Side-chain replacements in a nanobody designed against a BrnT family toxin

The target is a bacterial toxin of the BrnT family.

Target sequence: MDIDFDPVKNAANIARRGLDFADAALMWREGPVVEIEDDRSDYGELRMIAVGRVRGRVCVAVYTDRGPVRRIISFRKANRREINAYQAWAAQQE

Starting nanobody, numbered sequentially along the chain: QVQLVESGGGLVQAGDSLRLSCAASGRNFSIRSMGWFRQALGKEREFVAVISALRGRTYYTDSVKGRFTISRDNAKNTVYLQMNSLKPEDTAVYYCARPKAIYLNGNLIEIIPQYWGQGTQVTVSS

Co-folded model of the target and the binder:
């Protein structure tokens, strides 16, 4: 899976949050990943809210796929409510 | 603002087929999951079928698998439910819904309805 993003947005995210959008890819390697359709706005594309672990920490990424490339739109740490929901959803077996 | 209008319900006999339609208004139809729920008299509303935004996968409740087919026509902003081999137990008000779908490792695990239509009655007599 190839990762893409706006480099200006990523630089700001690193400066403000200490989180690099490129590291969001680790979420799908560490697993499990919970994904929710993002219907908050008319984006003209399918956007997904992903909640998963990045180096053991629960994080939230918003992304859209464009062919084989996953574009990261935002990337942050999960808040307490999101962590609790993630843990509840992740405990469900596949 | 999302508006959903169901049609195609009616009274049929067991073994008959019926096709429900749901006309959706608003933006982003082609990139949203759409679904059908039903409510029989005196029962809670239950999931019937969903067509997922993620790769167009379809999911059905067990009691309708092999008999019901959900589909969509993005050009017409319309979702369909083809109901074959109808049984008296399928008698219910059928609601079109725009749900929030939740996935675990790419598999659907939960459907939370956010918008509903008015419903269309399906009655299946013996």
């Amino acid at each position: 899976m190839d990762i893409d993003f706006d480099p200006v947005k990523n630089a700001a995210n690193i400066a403000r949050r200490g989180l690099d959008f490129a590291d969001a890819a680790l979420m799908w390697r560490e697993g499990p990943v919970v994904e929710i359709e993002d219907d908050r706005s008319d984006y003209g594309e399918l956007r997904m809210i992903a909640v998963g672990r990045v180096r053991g920490r629960v994080c939230v990424a918003v992304y859209t796929d464009r062919g084989p490339v996953r574009r990261i739109i935002s990337f942050r740490k999960a808040n307490r409510r999101e962590i609790n929901a993630y843990q509840a959803w992740a405990a469900q077996q596949e | 603002q999302v508006q959903l209008v169901e049609s195609g319900g009616g009274l049929v006999q067991a073994g008959d087929s019926l096709r429900l339609s749901c006309a959706a208004s608003g933006r982003n139809f082609s990139i949203r999951s759409m679904g059908w729920f039903r409510q029989a008299l005196g029962k809670e509303r239950e999931f019937v079928a969903v067509i997922s935004a993620l790769r167009g996968r379809t999911y059905y409740t067990d009691s309708v698998k092999g008999r019901f087919t959900i589909s969509r026509d993005n050009a017409k902003n319309t979702v369909y439910l083809q109901m074959n081999s109808l049984k008296p137990e399928d008698t219910a008000v059928y609601y079109c819904a725009r749900p929030k779908a939740i996935y675990l490792n790419g598999n659907l695990i939960e459907i939370i309805p956010q918008y509903w239509g008015q419903g269309t009655q399906v009655t299946v007599s013996s």

All structures and outcomes described here are model predictions, and none comes from experiment.

The first mutant carries L54R in CDR2, where the leucine grazes target E37 and L46. The replacement leaves the predicted hold on the target far looser than that of the incumbent, the best design so far, which here is the starting one. No reliable pose emerges, so any explanation is tentative, but a charge may be unwelcome beside the nonpolar L46.

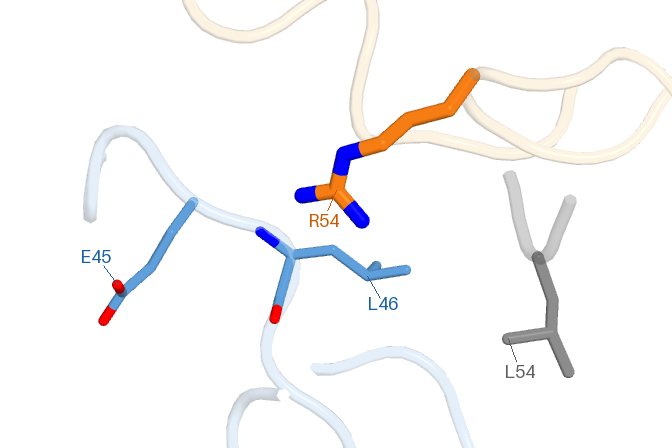
L54R, overlaid on the earlier design's pose near target E45 and L46, with the old side chain gray, the new one orange and target residues blue. Here and below, any dashes link polar atoms that lie close in one sampled model; the discussion ignores those that don't recur across predictions.

A101L enlarges a CDR3 alanine that brushes target E35, I36 and E37. The mutant gains predicted affinity and becomes the incumbent. The leucine's contacts remain light, while binder L54 settles against target L46 and binder Y103 loses its hydrogen bond to target E37. The benefit may be indirect, through the seating of the loops.

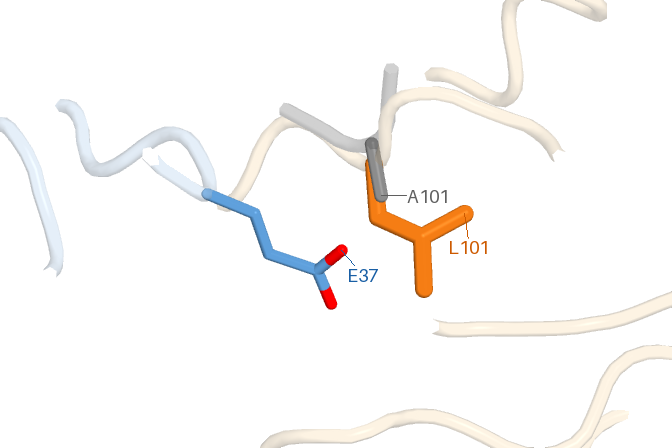
A101L beside target E37.

R27Y replaces a CDR1 arginine that, in the incumbent, only skims target D42. This mutant is predicted to bind more strongly and is carried forward. The tyrosine also makes little contact, but binder N28 gains hydrogen bonds involving backbone at target D42 and Y43, and binder I31 meets Y43. CDR1 as a whole may fit better.

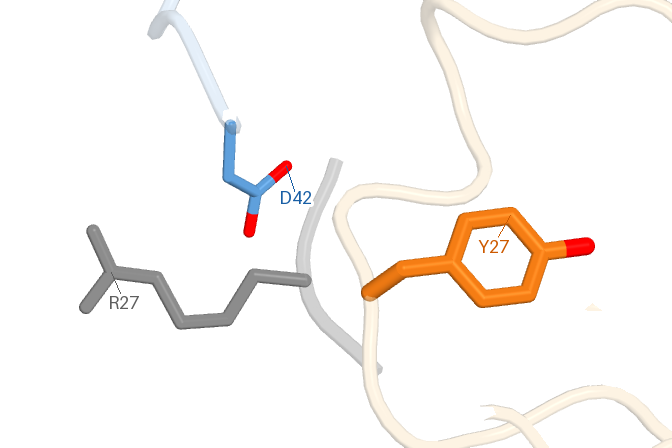
R27Y beside target D42.

R32T shortens a CDR1 arginine that rests on target D39 and hydrogen-bonds to the backbone of D38 and S41. After the replacement, predicted affinity is lower. Threonine makes no lasting contact, and the recent gains of binder N28 and I31 disappear. This acidic target loop probably favors a long, positive hydrogen-bond donor.

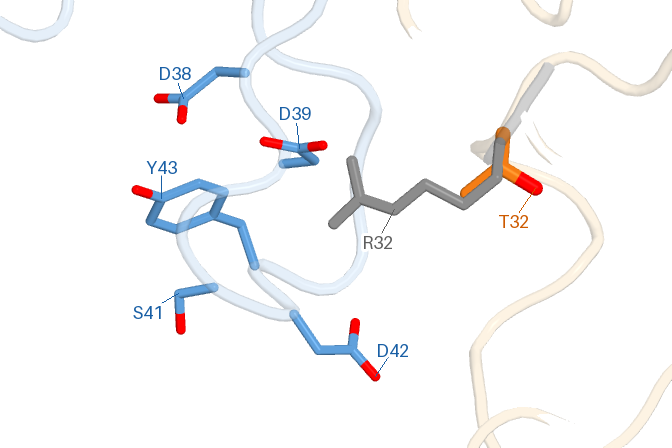
R32T with target D38, D39 and S41.

N28G and R32D together remove that arginine and the CDR1 asparagine bonded to target D42 and Y43. The modelled interaction is greatly weakened. Neither new residue keeps a stable contact, although binder R98 forms a salt bridge with target D39. Charge repulsion from the aspartate and added flexibility from the glycine could both contribute.

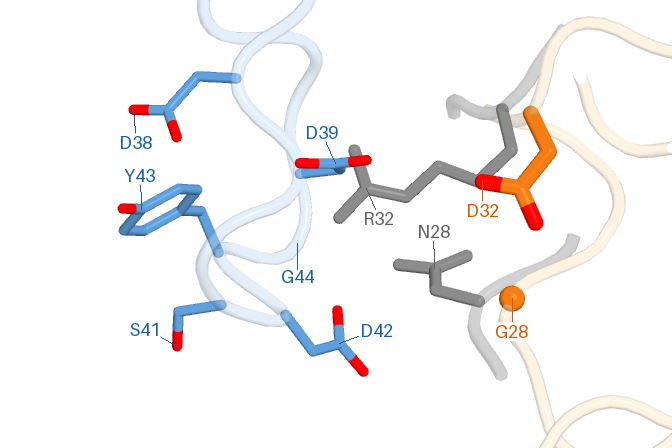
N28G and R32D with target D38, D39, D42 and Y43.

E110D shortens a CDR3 glutamate that hydrogen-bonds to target W89. The predicted hold is about as it was, and the incumbent stays. The aspartate makes no persistent contact, which suggests that this bond contributes little.

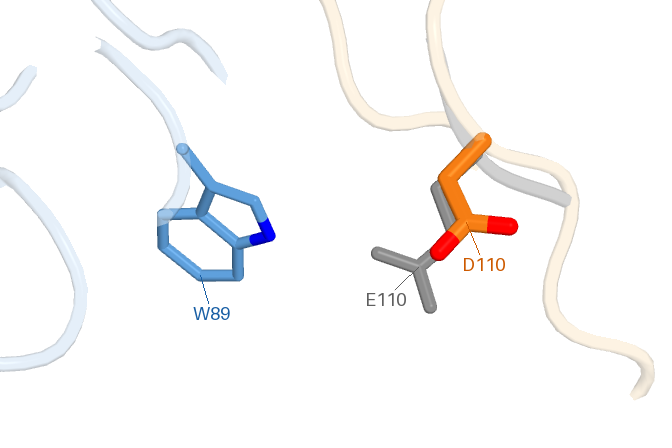
E110D near target W89.

L104R replaces a CDR3 leucine lying against A90 and Q93, at the end of a target helix. The mutant loses predicted affinity. Arginine touches target P32 and A90 and hydrogen-bonds to the backbone of A90 and Q92, while binder L101 loses its packing against target E37. The new bonds may not repay the cost of partly burying a charge.

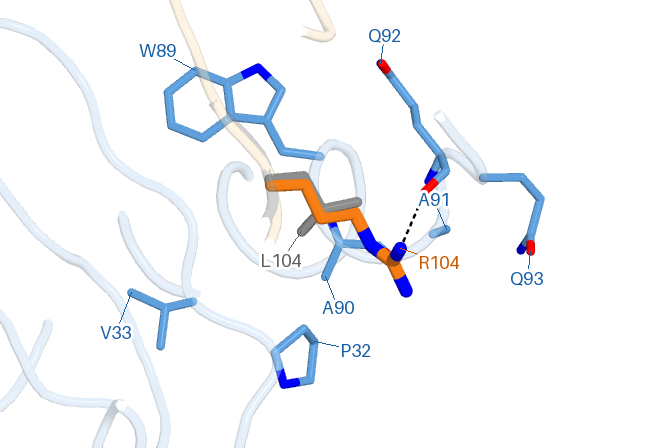
L104R with target P32, A90, Q92 and Q93.

L104Q puts a neutral, polar side chain in place of the same leucine. In the model, it binds far less strongly than the incumbent. Glutamine lies against target W89 and Q93 instead of A90, and binder E110 loses its bond to W89. Taken with the arginine result, this suggests a preference for a nonpolar residue.

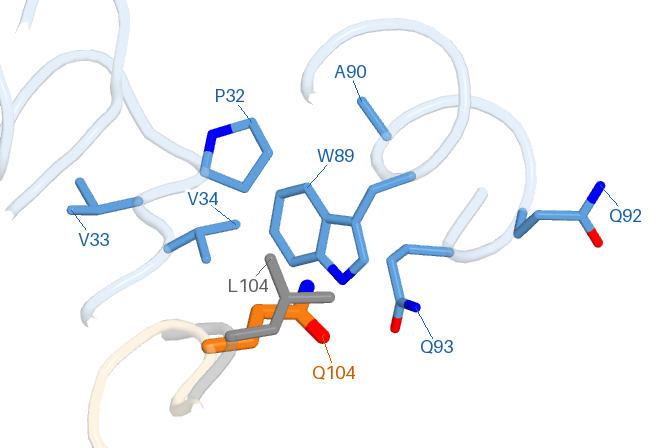
L104Q with target W89, A90 and Q93.

Y27F removes the hydroxyl from the CDR1 tyrosine that skims target D42. Predicted affinity is essentially the same, and the tyrosine is retained. Phenylalanine makes equally light contact, so the hydroxyl appears dispensable.

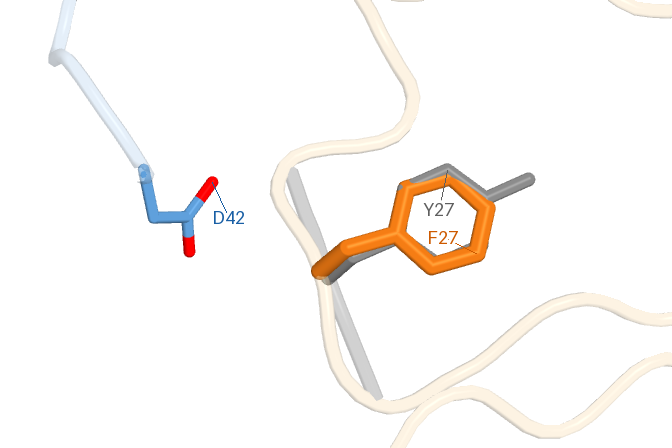
Y27F beside target D42.

I31R and L54A replace a CDR1 isoleucine resting on target Y43, E45 and L46 and the CDR2 leucine that also meets L46. The computed interaction is weakened. Arginine lies along target G44 and E45 and bonds to the G44 backbone, alanine hardly reaches L46, and binder N28 loses its hydrogen bonds. Uncovering L46 is a plausible cost, to which either replacement may contribute.

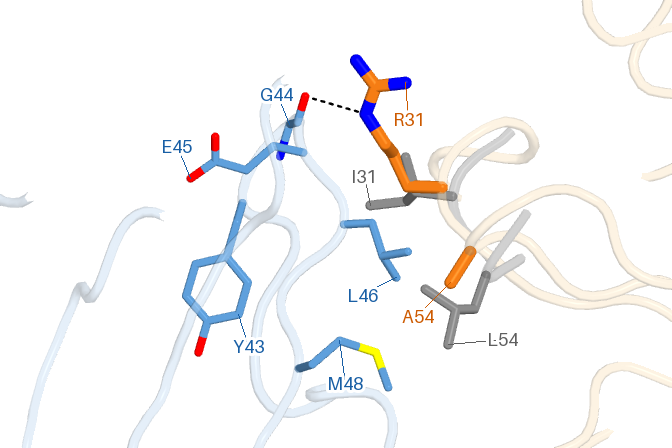
I31R and L54A with target G44, E45 and L46.

L54Y places an aromatic ring where the leucine meets target L46. It leaves the predicted hold about unchanged and is not adopted. Tyrosine keeps the L46 contact and adds a hydrogen bond to target D65. A bulky, uncharged side chain seems sufficient here.

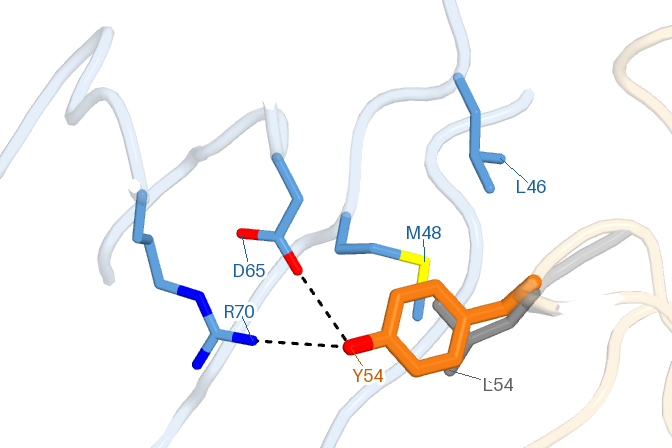
L54Y with target L46 and D65.

L101F and I109F enlarge CDR3 residues that lie against target E37 and W89, respectively. The mutant loses much of its predicted affinity. Binder F101 only brushes the target strand, whereas F109 contacts target W89 and Q92. Binder N28, L104 and E110 all lose contacts, suggesting that one or both rings disturb the fit.

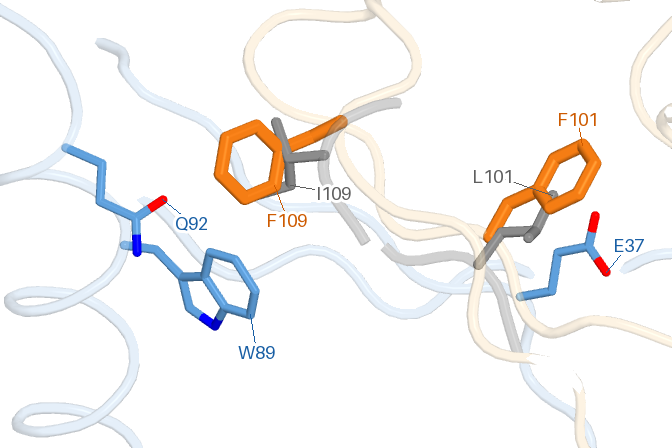
L101F and I109F with target E37, W89 and Q92.

S33N and N105S alter a CDR1 serine hydrogen-bonded to target E37 and a CDR3 asparagine that touches target P32 and bonds to the V33 backbone. This mutant is expected to bind less strongly than the incumbent. Both positions keep their hydrogen bonds, but S105 misses P32, and binder N28 and I31 lose their links to target D42 and Y43. Either replacement could be responsible.

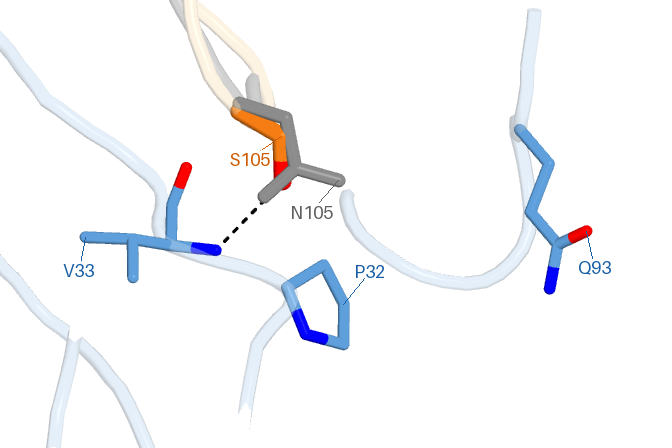
N105S with target P32 and V33.

N28S and P99T replace the CDR1 asparagine bonded to target D42 and Y43 and a CDR3 proline that grazes target E37. Predicted affinity is higher, and both are carried forward. Serine bonds to D42 through backbone and side chain, while threonine remains marginal to the interface. Binder I31 trades target Y43 for G44, and binder K100 now meets target E37 and D39. The serine's bonding, a CDR3 freed from proline's constraint, or both may explain the gain.

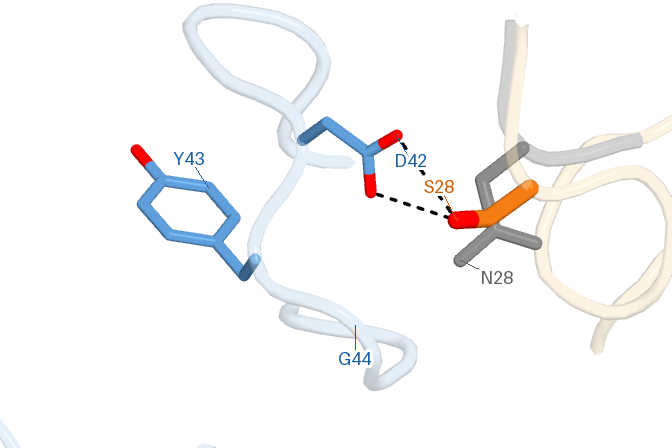
N28S with target D42, Y43 and G44.

I31R is next paired with L101I. The CDR1 isoleucine covers target G44, E45 and L46, and the CDR3 leucine lies against target E37 and bonds to it through the backbone. The predicted interaction is greatly weakened. Binder I101 keeps the leucine's contacts, but R31 again abandons L46, and binder S28 and R32 lose bonds to target D42 and D38, respectively. This casts suspicion on R31, although it is never tested alone.

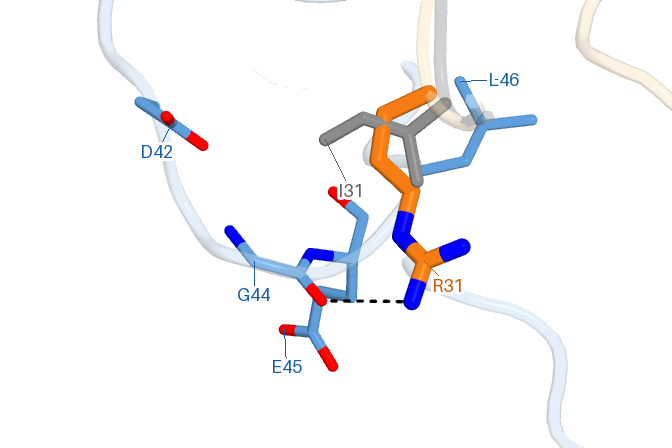
I31R with target G44, E45 and L46.

I102Y and Y103H alter adjacent CDR3 residues. The isoleucine contacts target I36 and W89, and the tyrosine covers target E35 and M48 while pairing with the E35 backbone. Together the replacements leave the modelled hold far looser. Y102 keeps the isoleucine's partners, H103 retains only the backbone bond, and binder L101 loses its backbone pairing with target E37. Crowding at 102 or lost packing at 103 may strain the alignment with the target strand.

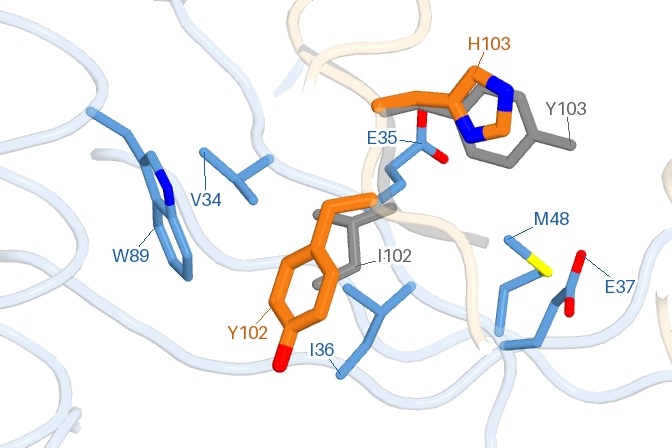
I102Y and Y103H with target E35, I36, M48 and W89.

I102L changes only the branching of the side chain that meets target I36 and W89. The mutant loses predicted affinity. Leucine keeps both contacts and adds target V34, but binder L104 leaves target A90 and binder N105 loses a bond to target Q93. Isoleucine's β-branching may better support the extended backbone here.

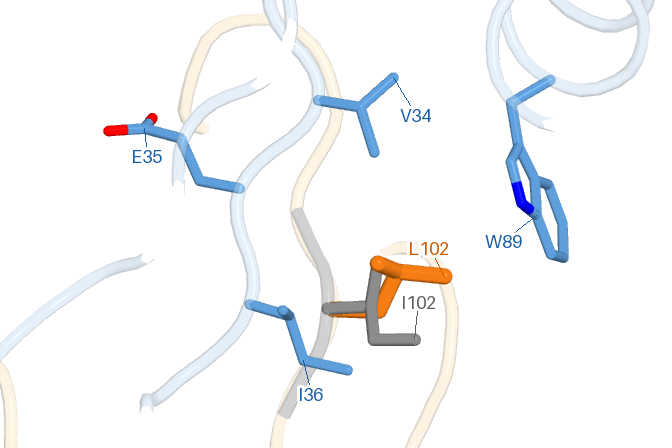
I102L with target V34, I36 and W89.

Y103S removes the CDR3 ring that covers target E35 and M48. The model has it binding less strongly than the incumbent. The backbone bond to E35 survives, but the packing is gone, and binder K100, L101 and N105 also lose contacts. The ring probably both buries surface and steadies its neighbors.

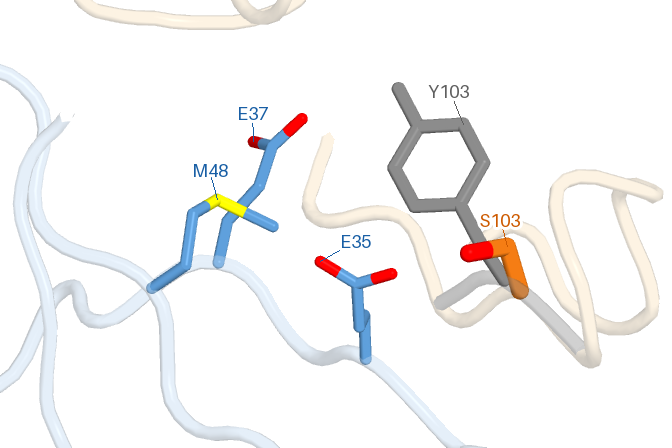
Y103S with target E35, E37 and M48.

The best design overall carries R27Y, N28S, P99T and A101L. It has a confidently modelled interface and is predicted to bind far better than the starting nanobody.

Final sequence: QVQLVESGGGLVQAGDSLRLSCAASGYSFSIRSMGWFRQALGKEREFVAVISALRGRTYYTDSVKGRFTISRDNAKNTVYLQMNSLKPEDTAVYYCARTKLIYLNGNLIEIIPQYWGQGTQVTVSS

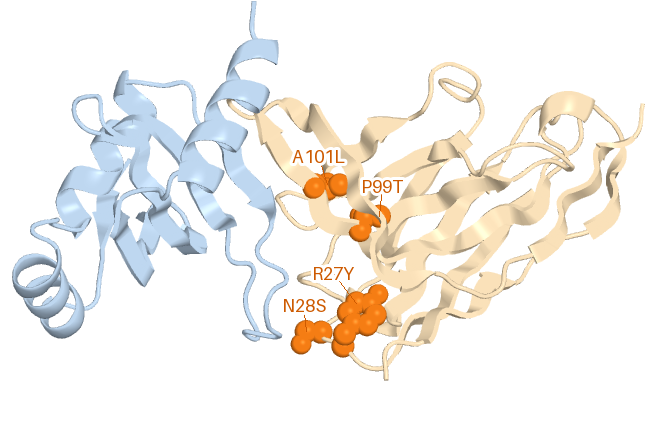
The final complex, with the target pale blue, the binder pale orange and side chains that differ from the start shown as orange spheres.

The predictions favor a CDR3 that runs along the target's V33 to E37 stretch, with backbone hydrogen bonds from binder positions 101, 103 and 105. The preferred side chains are leucine at 101, isoleucine at 102 against target I36 and W89, tyrosine at 103 over target E35 and M48, and nonpolar leucine at 104 beside target A90. Binder I109 also contacts W89.

At the acidic target loop from D38 to D42, the predictions favor arginine at binder position 32, supported by K100 and by S28, whose benefit is seen only together with T99. Binder S33 bonds to target E37, and either tyrosine or phenylalanine serves at 27. Target L46 appears to want nonpolar cover, from isoleucine at 31 and leucine or tyrosine at 54.

The models disfavor arginine at binder position 54, polar residues at 104, loss of the arginine at 32 or the ring at 103, and even leucine at 102. Arginine at 31 and aromatic rings at 101, 102 or 109 fare poorly too, though only in combinations. Extra hydrogen bonds that come at the expense of nonpolar packing bring no predicted gain.